# Mutating an antibody Fv against ribosomal protein uL23

The target was large ribosomal subunit protein uL23 from a Candidatus Saccharibacteria bacterium: MTPITLKPVITEKSMTMAAKGVYMFDVNPRANKPLIATAVKDQFKVDATQVRILIIKGKVKKFKGVEGQRKDKKRAYVTVKKGQKIAVFEINEEAK

The starting Fv, with VH and VL each numbered sequentially: VH: QVQLQQSGPELVKPGVSVKISCKASGYDFDDDYIYWVKQRPGQGLEWIGWILPGFGVTKYNEKFKGKATLTADTSSSTASMQLSSLTSEDSAVYFCARLSRGAFDYWGQGTSVTVSS VL: DIVLTQSPASLAVSLGQRATISCRASESHSSSRRTTFNWYQQKPGQPPKLLIYRASNLASGIPARFSGSGSRTDFTLTINPVEADDVATYYCQQLKGVLATFGSGTKLEIK

This is the structural model for those sequences.
Amino acid sequence: MTPITLKPVITEKSMTMAAKGVYMFDVNPRANKPLIATAVKDQFKVDATQVRILIIKGKVKKFKGVEGQRKDKKRAYVTVKKGQKIAVFEINEEAK
Amino acid sequence: QVQLQQSGPELVKPGVSVKISCKASGYDFDDDYIYWVKQRPGQGLEWIGWILPGFGVTKYNEKFKGKATLTADTSSSTASMQLSSLTSEDSAVYFCARLSRGAFDYWGQGTSVTVSS
Amino acid sequence: DIVLTQSPASLAVSLGQRATISCRASESHSSSRRTTFNWYQQKPGQPPKLLIYRASNLASGIPARFSGSGSRTDFTLTINPVEADDVATYYCQQLKGVLATFGSGTKLEIK
């Protein structure tokens, strides 16, 4: 089984969402809700109660006179079980 | 024991690039942010950017975009910073530091970069 | 942008006296989970050393004569009593999320 890539999105907004139990990741294109929930449990030892997926369309851009489109990004918003946290987003918390 | 060991001092000419390394030991390198900080002689501390090594996520102080490039090699537990197009303004001591629990609890010993003609 | 203003820029204190260093942030720190405030000591030729984290917590191995206090925009480092080993430059630092800002520094000397 191909591993699902979970790349944390680290911004002021995503850190605010993390305080509410919602964690933002950029994921590989084949990821779907069940695969993301499994990957989150395996990699971060937390239980996803909801997974939402957003496709961010790539912009059309010219480079050296050649028209191209940047790749789409697949972004996941993972709500975790109450009381659970993902450490890379919880930089002010004591280590467990 | 947590340790951040930086590469040695650099004396370089204007216009070249330099790469500073920061080798981590004694903790899980992949999961903690590494910050880079500049200190010019007799002056204060200025953050350059950070990297989250296990994920390759970076963020730069706007002042240092185009000047600094941050990378990490998780297999050797080494974070690196490349400084490009060096000028005399880049002469400084550069530190790496680990972020833990909202503070920089461990720092590298610093790497002196001197840009001279 | 956040600016941390330290006062005084330099301070001369007799051994055994109390030293007080102030740090003021230009913006409020109302989001407590994502904002921390720290103090560092730096001696010449050395990296900074963490003294106080999250405004008032003493870092491991730091003597109890160092203490931190304050909230919102105003923070204080207190050294009581001052000893000869305390000659150094002291920096406040704010972390808002992952954004780090350092204060201008305060040089402590023994008079």

The site combined a strand (target L6 to P8), the adjoining loop (I10, T11), helical residues (E12, M15, T16, Q43, F44, V88) and the tail from I91 to K96. All structures and binding effects here came from computation, not experiment. Each candidate was compared with the parent sequence, the best design up to that point.

## VH F55L + VL T35N

VH F55 rested on target P8 and F44, while VL T35 grazed target N92. Against the parent sequence, this candidate was predicted to bind far more weakly. No reliable pose emerged, so the contacts could not explain the loss.

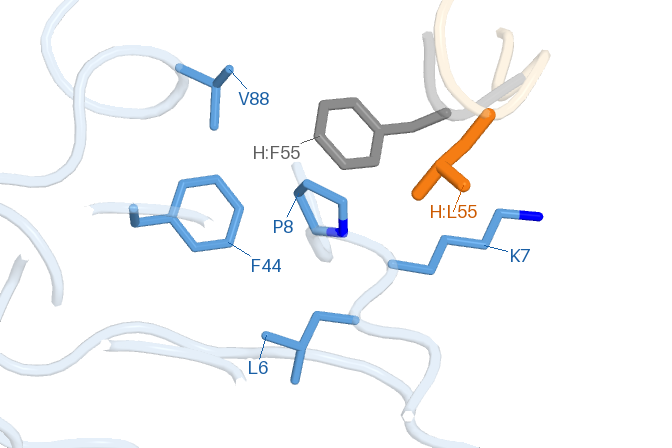
VH F55L overlaid on the parent's pose, with the old side chain gray, the new one orange and target residues, including P8 and F44, blue. In every panel, a dashed line is a polar contact in that particular model; some don't hold up in repeat predictions, and the text doesn't count them.

## VL R34L + G97V

VL R34 lay against target M15, and VL G97 brushed target I91. The predicted outcome was a gain of affinity, and both mutations were carried forward. L34 covered target M15 and T16, while V97 reached E12 and M15. Compact nonpolar groups probably suited the greasy methionine, although the two contributions could not be separated.

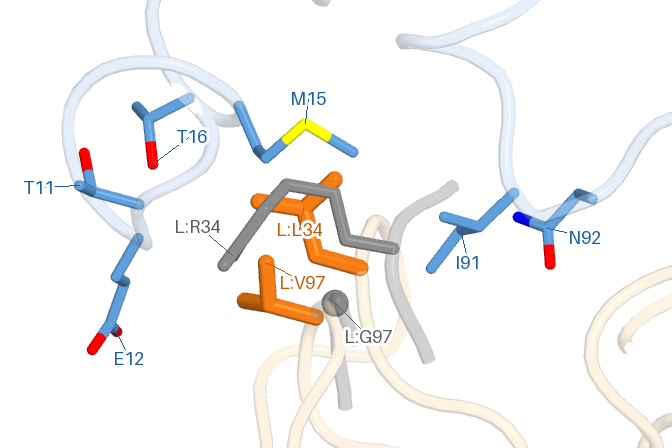
VL R34L + G97V beside target E12, M15 and T16.

## VL V97L + V98T

VL V97 touched target E12 and M15, and VL V98 met target I10. Upon mutation, the complex was predicted to form less readily. L97 kept the same partners, but T98 contacted target I91 instead, and VH Y33 also left I10. Poorer cover of this isoleucine may have outweighed a new salt bridge between VL R33 and target E90.

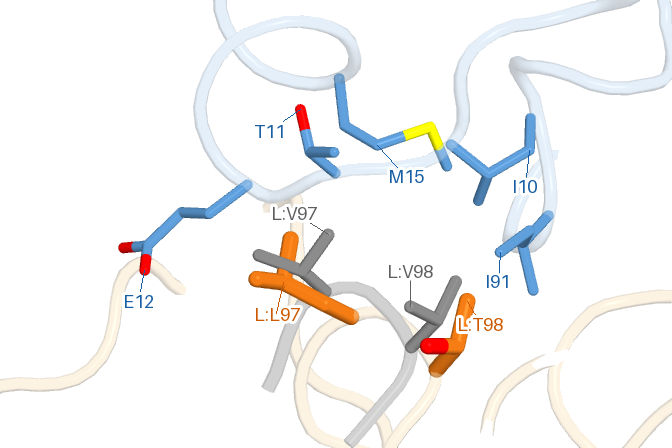
VL V97L + V98T with target I10, E12, M15 and I91.

## VH L99I

VH L99, in CDR-H3, sat against target I91. With isoleucine introduced, the computed verdict for binding was improvement, and this became the parent sequence. I99 still touched I91, now joined by VL L95 and V98. Moving the side-chain branch nearer the backbone probably let the two chains close more snugly around that residue.

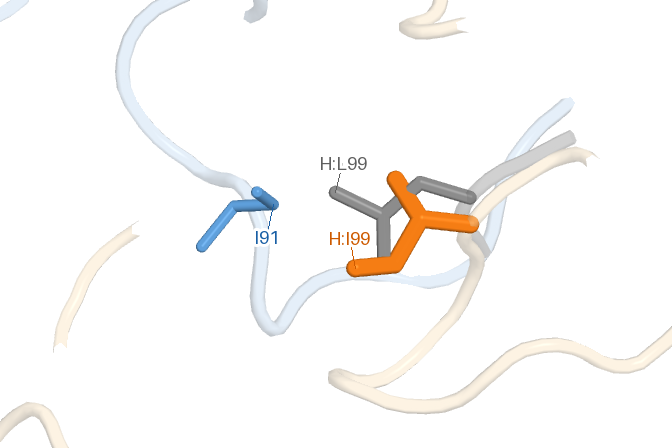
VH L99I next to target I91.

## VH G102L

VH G102 made a backbone-to-backbone hydrogen bond with target I91. The leucine candidate was predicted to bind far more weakly than its parent. The bond survived and L102 touched target I91 and N92, but packing was lost elsewhere, at I10, I91 and A95. A side chain this close to the target backbone may have disturbed the wider fit.

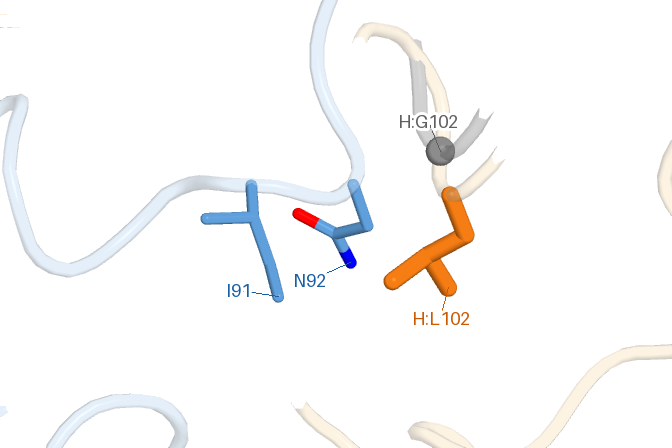
VH G102L with target I91 and N92.

## VH D32S + S100E

VH D32 and S100 both touched target A95, and S100 hydrogen-bonded to its backbone. The prediction was essentially no change in affinity, so the parent sequence stayed. S32 made no lasting contact, whereas E100 kept the bond and leaned on target E94 and A95. That added packing perhaps offset backbone bonds lost at target E93 and K96.

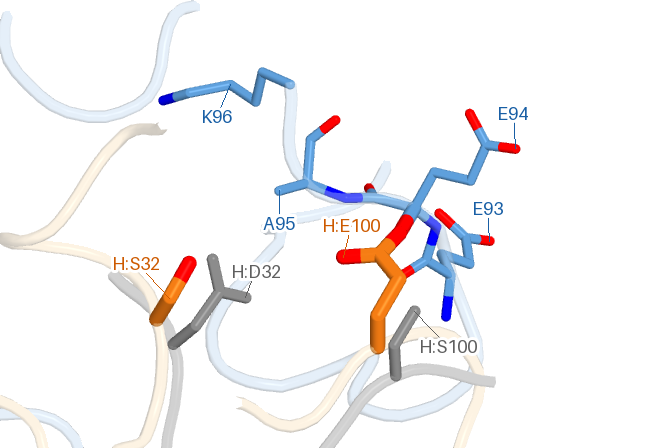
VH D32S + S100E along target E93 to K96.

## VH F55I + S100R

VH F55 spanned target P8 and F44, and VH S100 held the target A95 backbone. With these mutations, the modelled complex formed far less readily. I55 no longer reached F44, and R100 gave up the hydrogen bond while bringing positive charge near target K96. Lost packing and charge repulsion could both have contributed.

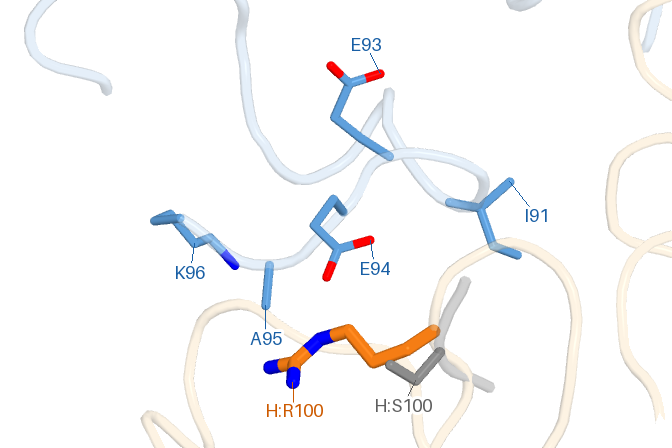
VH S100R near target A95 and K96.

## VH R98Y + G102Y

VH R98 skimmed target A95, and VH G102 bonded to the target I91 backbone. The computed verdict was severe impairment. Y98 found no steady partner. Y102 bonded to the backbone of target E93 and A95 instead of I91, and the pose shifted, suggesting that the ring could not fit the original arrangement.

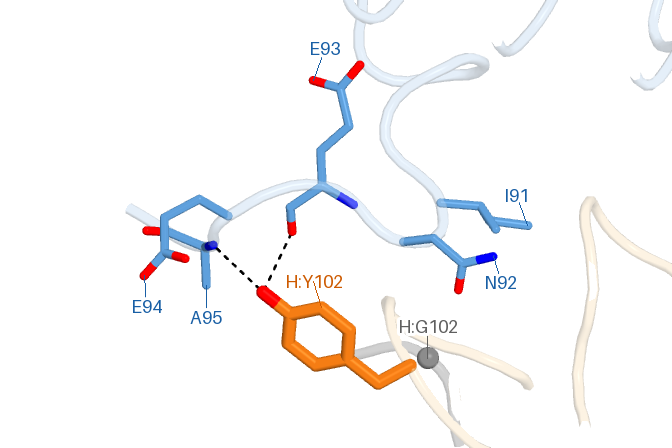
VH G102Y beside target I91 to A95.

## VH F55L + VL L34Y

VH F55 contacted target P8 and F44, and VL L34 covered target M15 and T16. This candidate was expected to bind more weakly than the parent sequence. Both replacements kept their partners, and Y34 added hydrogen bonds to the M15 and T16 backbone. However, VH Y33, W50 and V57 all left target I10, a loss that VL V97 arriving there apparently did not repay.

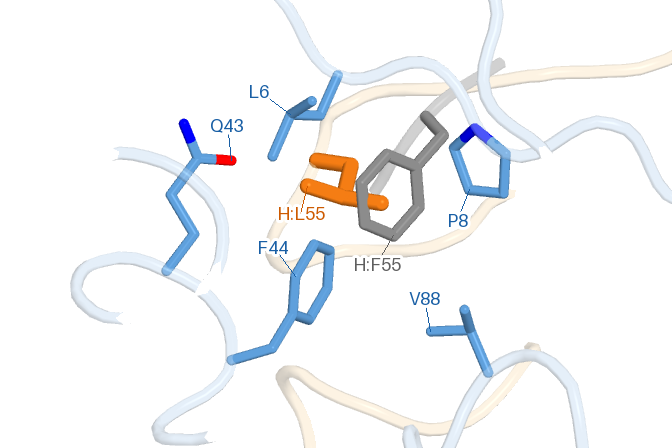
VH F55L with target P8, F44 and V88.

## VH L52M

VH L52, in CDR-H2, packed against target V88. The predicted outcome was a loss of affinity. M52 reached target P8 and I10 as well as V88, but VH Y33 and V57 lost touch with I10. The longer, more flexible chain probably displaced useful neighbours.

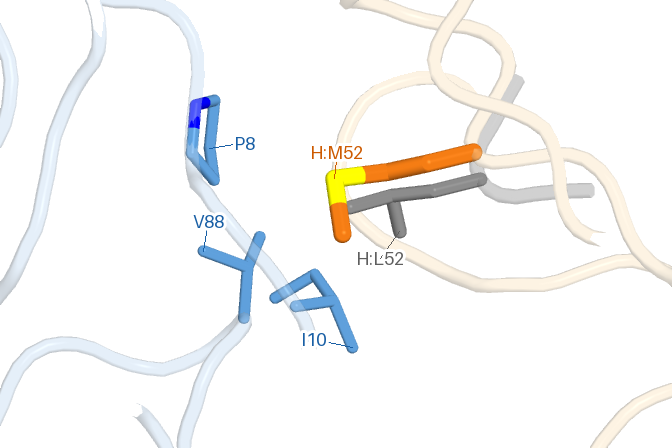
VH L52M among target P8, I10 and V88.

## VH G102L + VL S31G

VH G102 paired with the target I91 backbone, while VL S31 had no stable contact. The mutated complex was predicted to form far less readily. G31 remained unengaged, and L102 again pressed on target I91 and N92, while VL R54 lost its bond to N92. The resemblance to G102L alone pointed to the leucine.

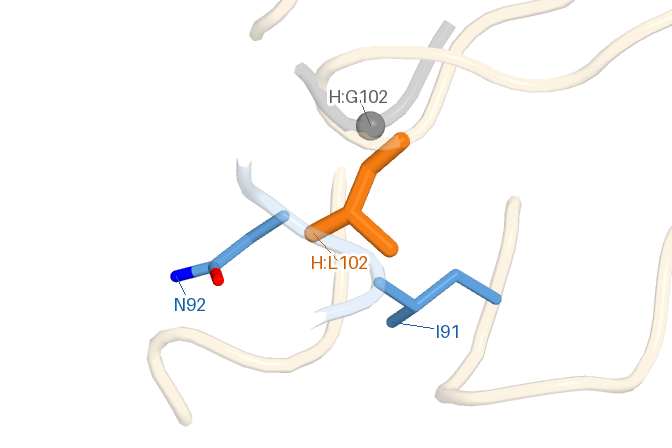
VH G102L against target I91 and N92.

## VH S100G + VL L95F

VH S100 bonded to the target A95 backbone, and VL L95 touched target I91. With both replaced, the computed verdict was impairment. G100 only brushed target I91 and E93, F95 made no steady contact, and VL V98 left I91. Either the missing hydroxyl or the looser packing could have been responsible.

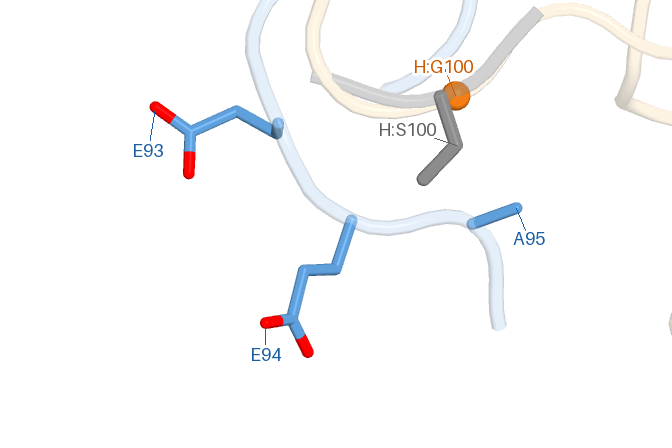
VH S100G near target E93, E94 and A95.

## VH Y27R + VL R33K

VH Y27 and VL R33 made glancing contact with target K96 and A19, respectively. Candidate and parent were predicted to bind about equally, and the parent stayed. R27 settled on target A95 and K33 grazed N92. These peripheral positions probably contributed little.

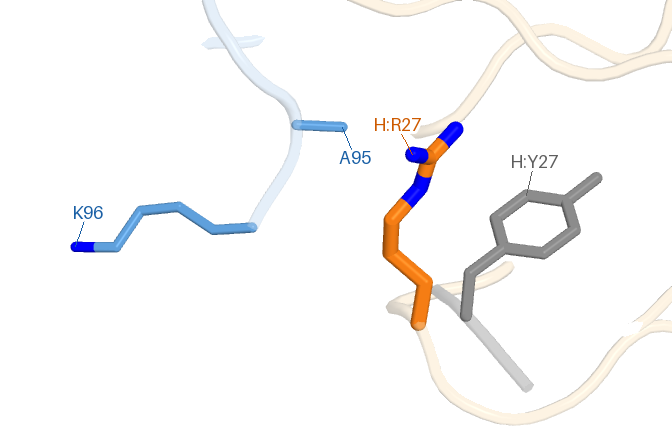
VH Y27R with target A95 and K96.

## VH Y33I + R101S

VH Y33 touched target I10 and I91 and hydrogen-bonded to the V88 backbone. VH R101 paired with the target E93 backbone and lay against E94. Affinity was predicted to fall. S101 bonded to the backbone of target E93 and A95, but I33 retained only I91. Isoleucine lacks tyrosine's reach and hydroxyl, a plausible cause that this pair did not isolate.

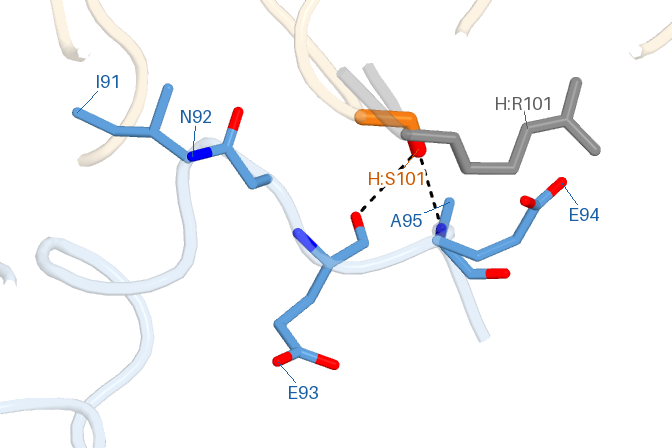
VH R101S along target I91 to A95.

## VH F55Y + VL V97T

VH F55 rested on target P8 and F44, and VL V97 on target E12 and M15. After mutation, the modelled complex formed about as readily, leaving the parent unchanged. Y55 kept P8 but not F44, and T97 kept both partners. Preserving each side chain's general shape probably made the added polarity tolerable.

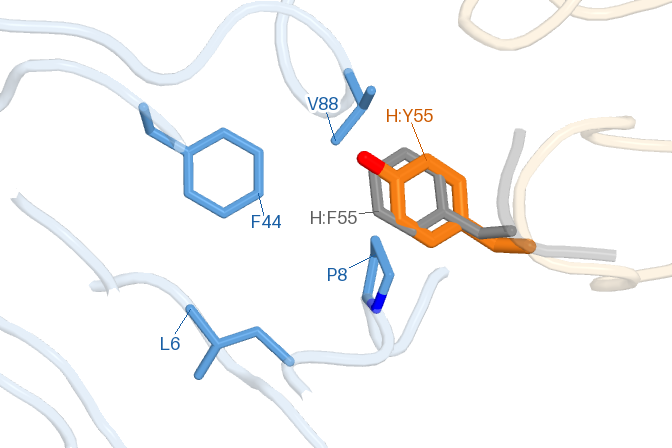
VH F55Y with target P8 and F44.

## VH F55H + VL L95P

VH F55 met target P8 and F44, and VL L95 met target I91. The predicted verdict was severe impairment. H55 touched P8, F44 and V88, while P95 lost steady contact and VL V98 left I91. Proline may have reshaped CDR-L3, though the more polar histidine could also have been costly.

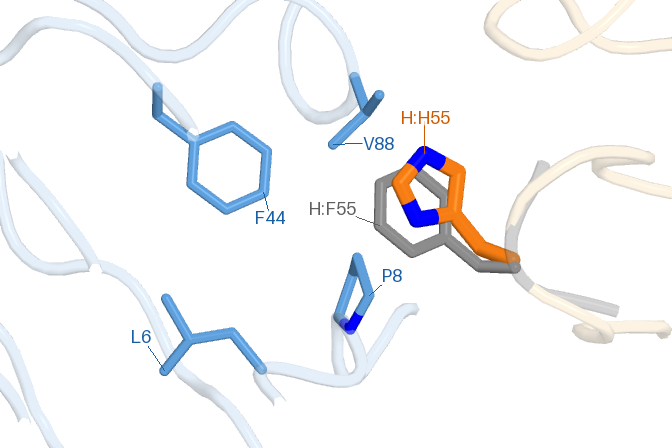
VH F55H beside target P8, F44 and V88.

## VH G102Y

VH G102 lay backbone to backbone with target I91. The tyrosine candidate was predicted to bind far more weakly than the parent sequence. The pose moved, Y102 touched target E93, and both the I91 bond and the packing of VH I99 disappeared. As with leucine, there seemed to be too little room for a bulky side chain.

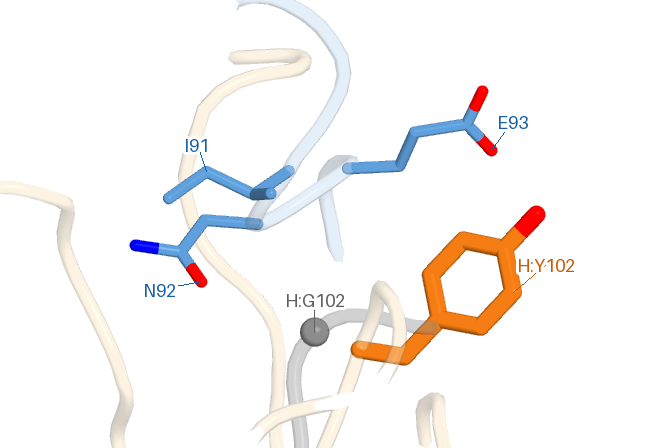
VH G102Y with target I91, N92 and E93.

## VH D31W + VL K96R

VH D31 touched target V88, and VL K96 only grazed target E12. The predicted outcome was a gain of affinity, and both mutations were kept. W31 covered target F44 and V88, while R96 formed a salt bridge with E12. An aromatic ring probably suited the nonpolar patch better than a carboxylate, and arginine offered longer reach, but neither was tested alone.

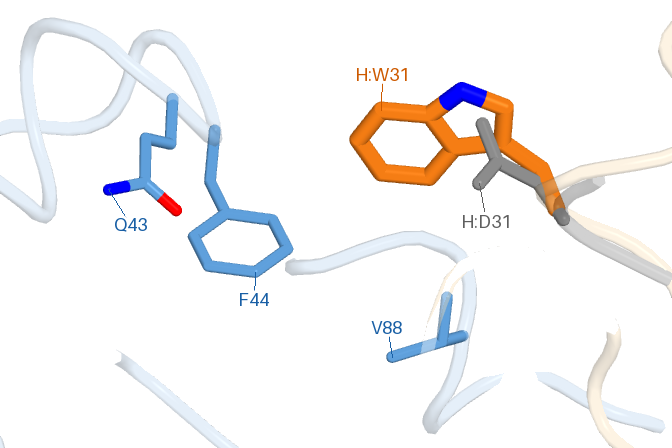
VH D31W against target Q43, F44 and V88.

## The resulting design

The best design carried VH D31W + L99I and VL R34L + K96R + G97V. Its interface was modelled with confidence, and it was predicted to bind far better than the start.

Its sequence was: VH: QVQLQQSGPELVKPGVSVKISCKASGYDFDWDYIYWVKQRPGQGLEWIGWILPGFGVTKYNEKFKGKATLTADTSSSTASMQLSSLTSEDSAVYFCARISRGAFDYWGQGTSVTVSS VL: DIVLTQSPASLAVSLGQRATISCRASESHSSSRLTTFNWYQQKPGQPPKLLIYRASNLASGIPARFSGSGSRTDFTLTINPVEADDVATYYCQQLRVVLATFGSGTKLEIK

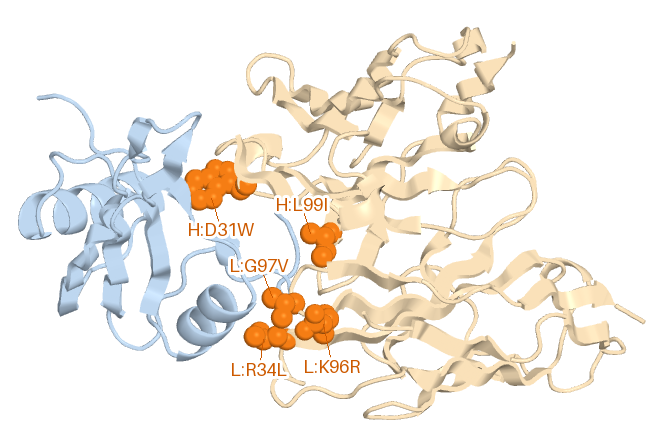
The final complex, with the target pale blue, the Fv pale orange and side chains differing from the start as orange spheres.

## What the target wants from a binder

The predictions favored close nonpolar packing around target I91 and I10, with isoleucine at VH 99 and retention of VH Y33, W50, L52, V57 and VL V98. The surface at target P8, F44 and V88 suited large aromatics at VH 31 and 55. Target M15 suited compact side chains at VL 34 and 97, and target E12 an arginine at VL 96. Most of these preferences rested on paired mutations.

Along the target's tail, the predictions favored backbone hydrogen bonds, with glycine at VH 102 and an A95-bonding side chain such as serine at VH 100. They argued most clearly against bulk at VH 102, and also against methionine at VH 52. More tentatively, they disfavored positive charge at VH 100, phenylalanine or proline at VL 95, and new contacts bought by disturbing those around target I10 or I91.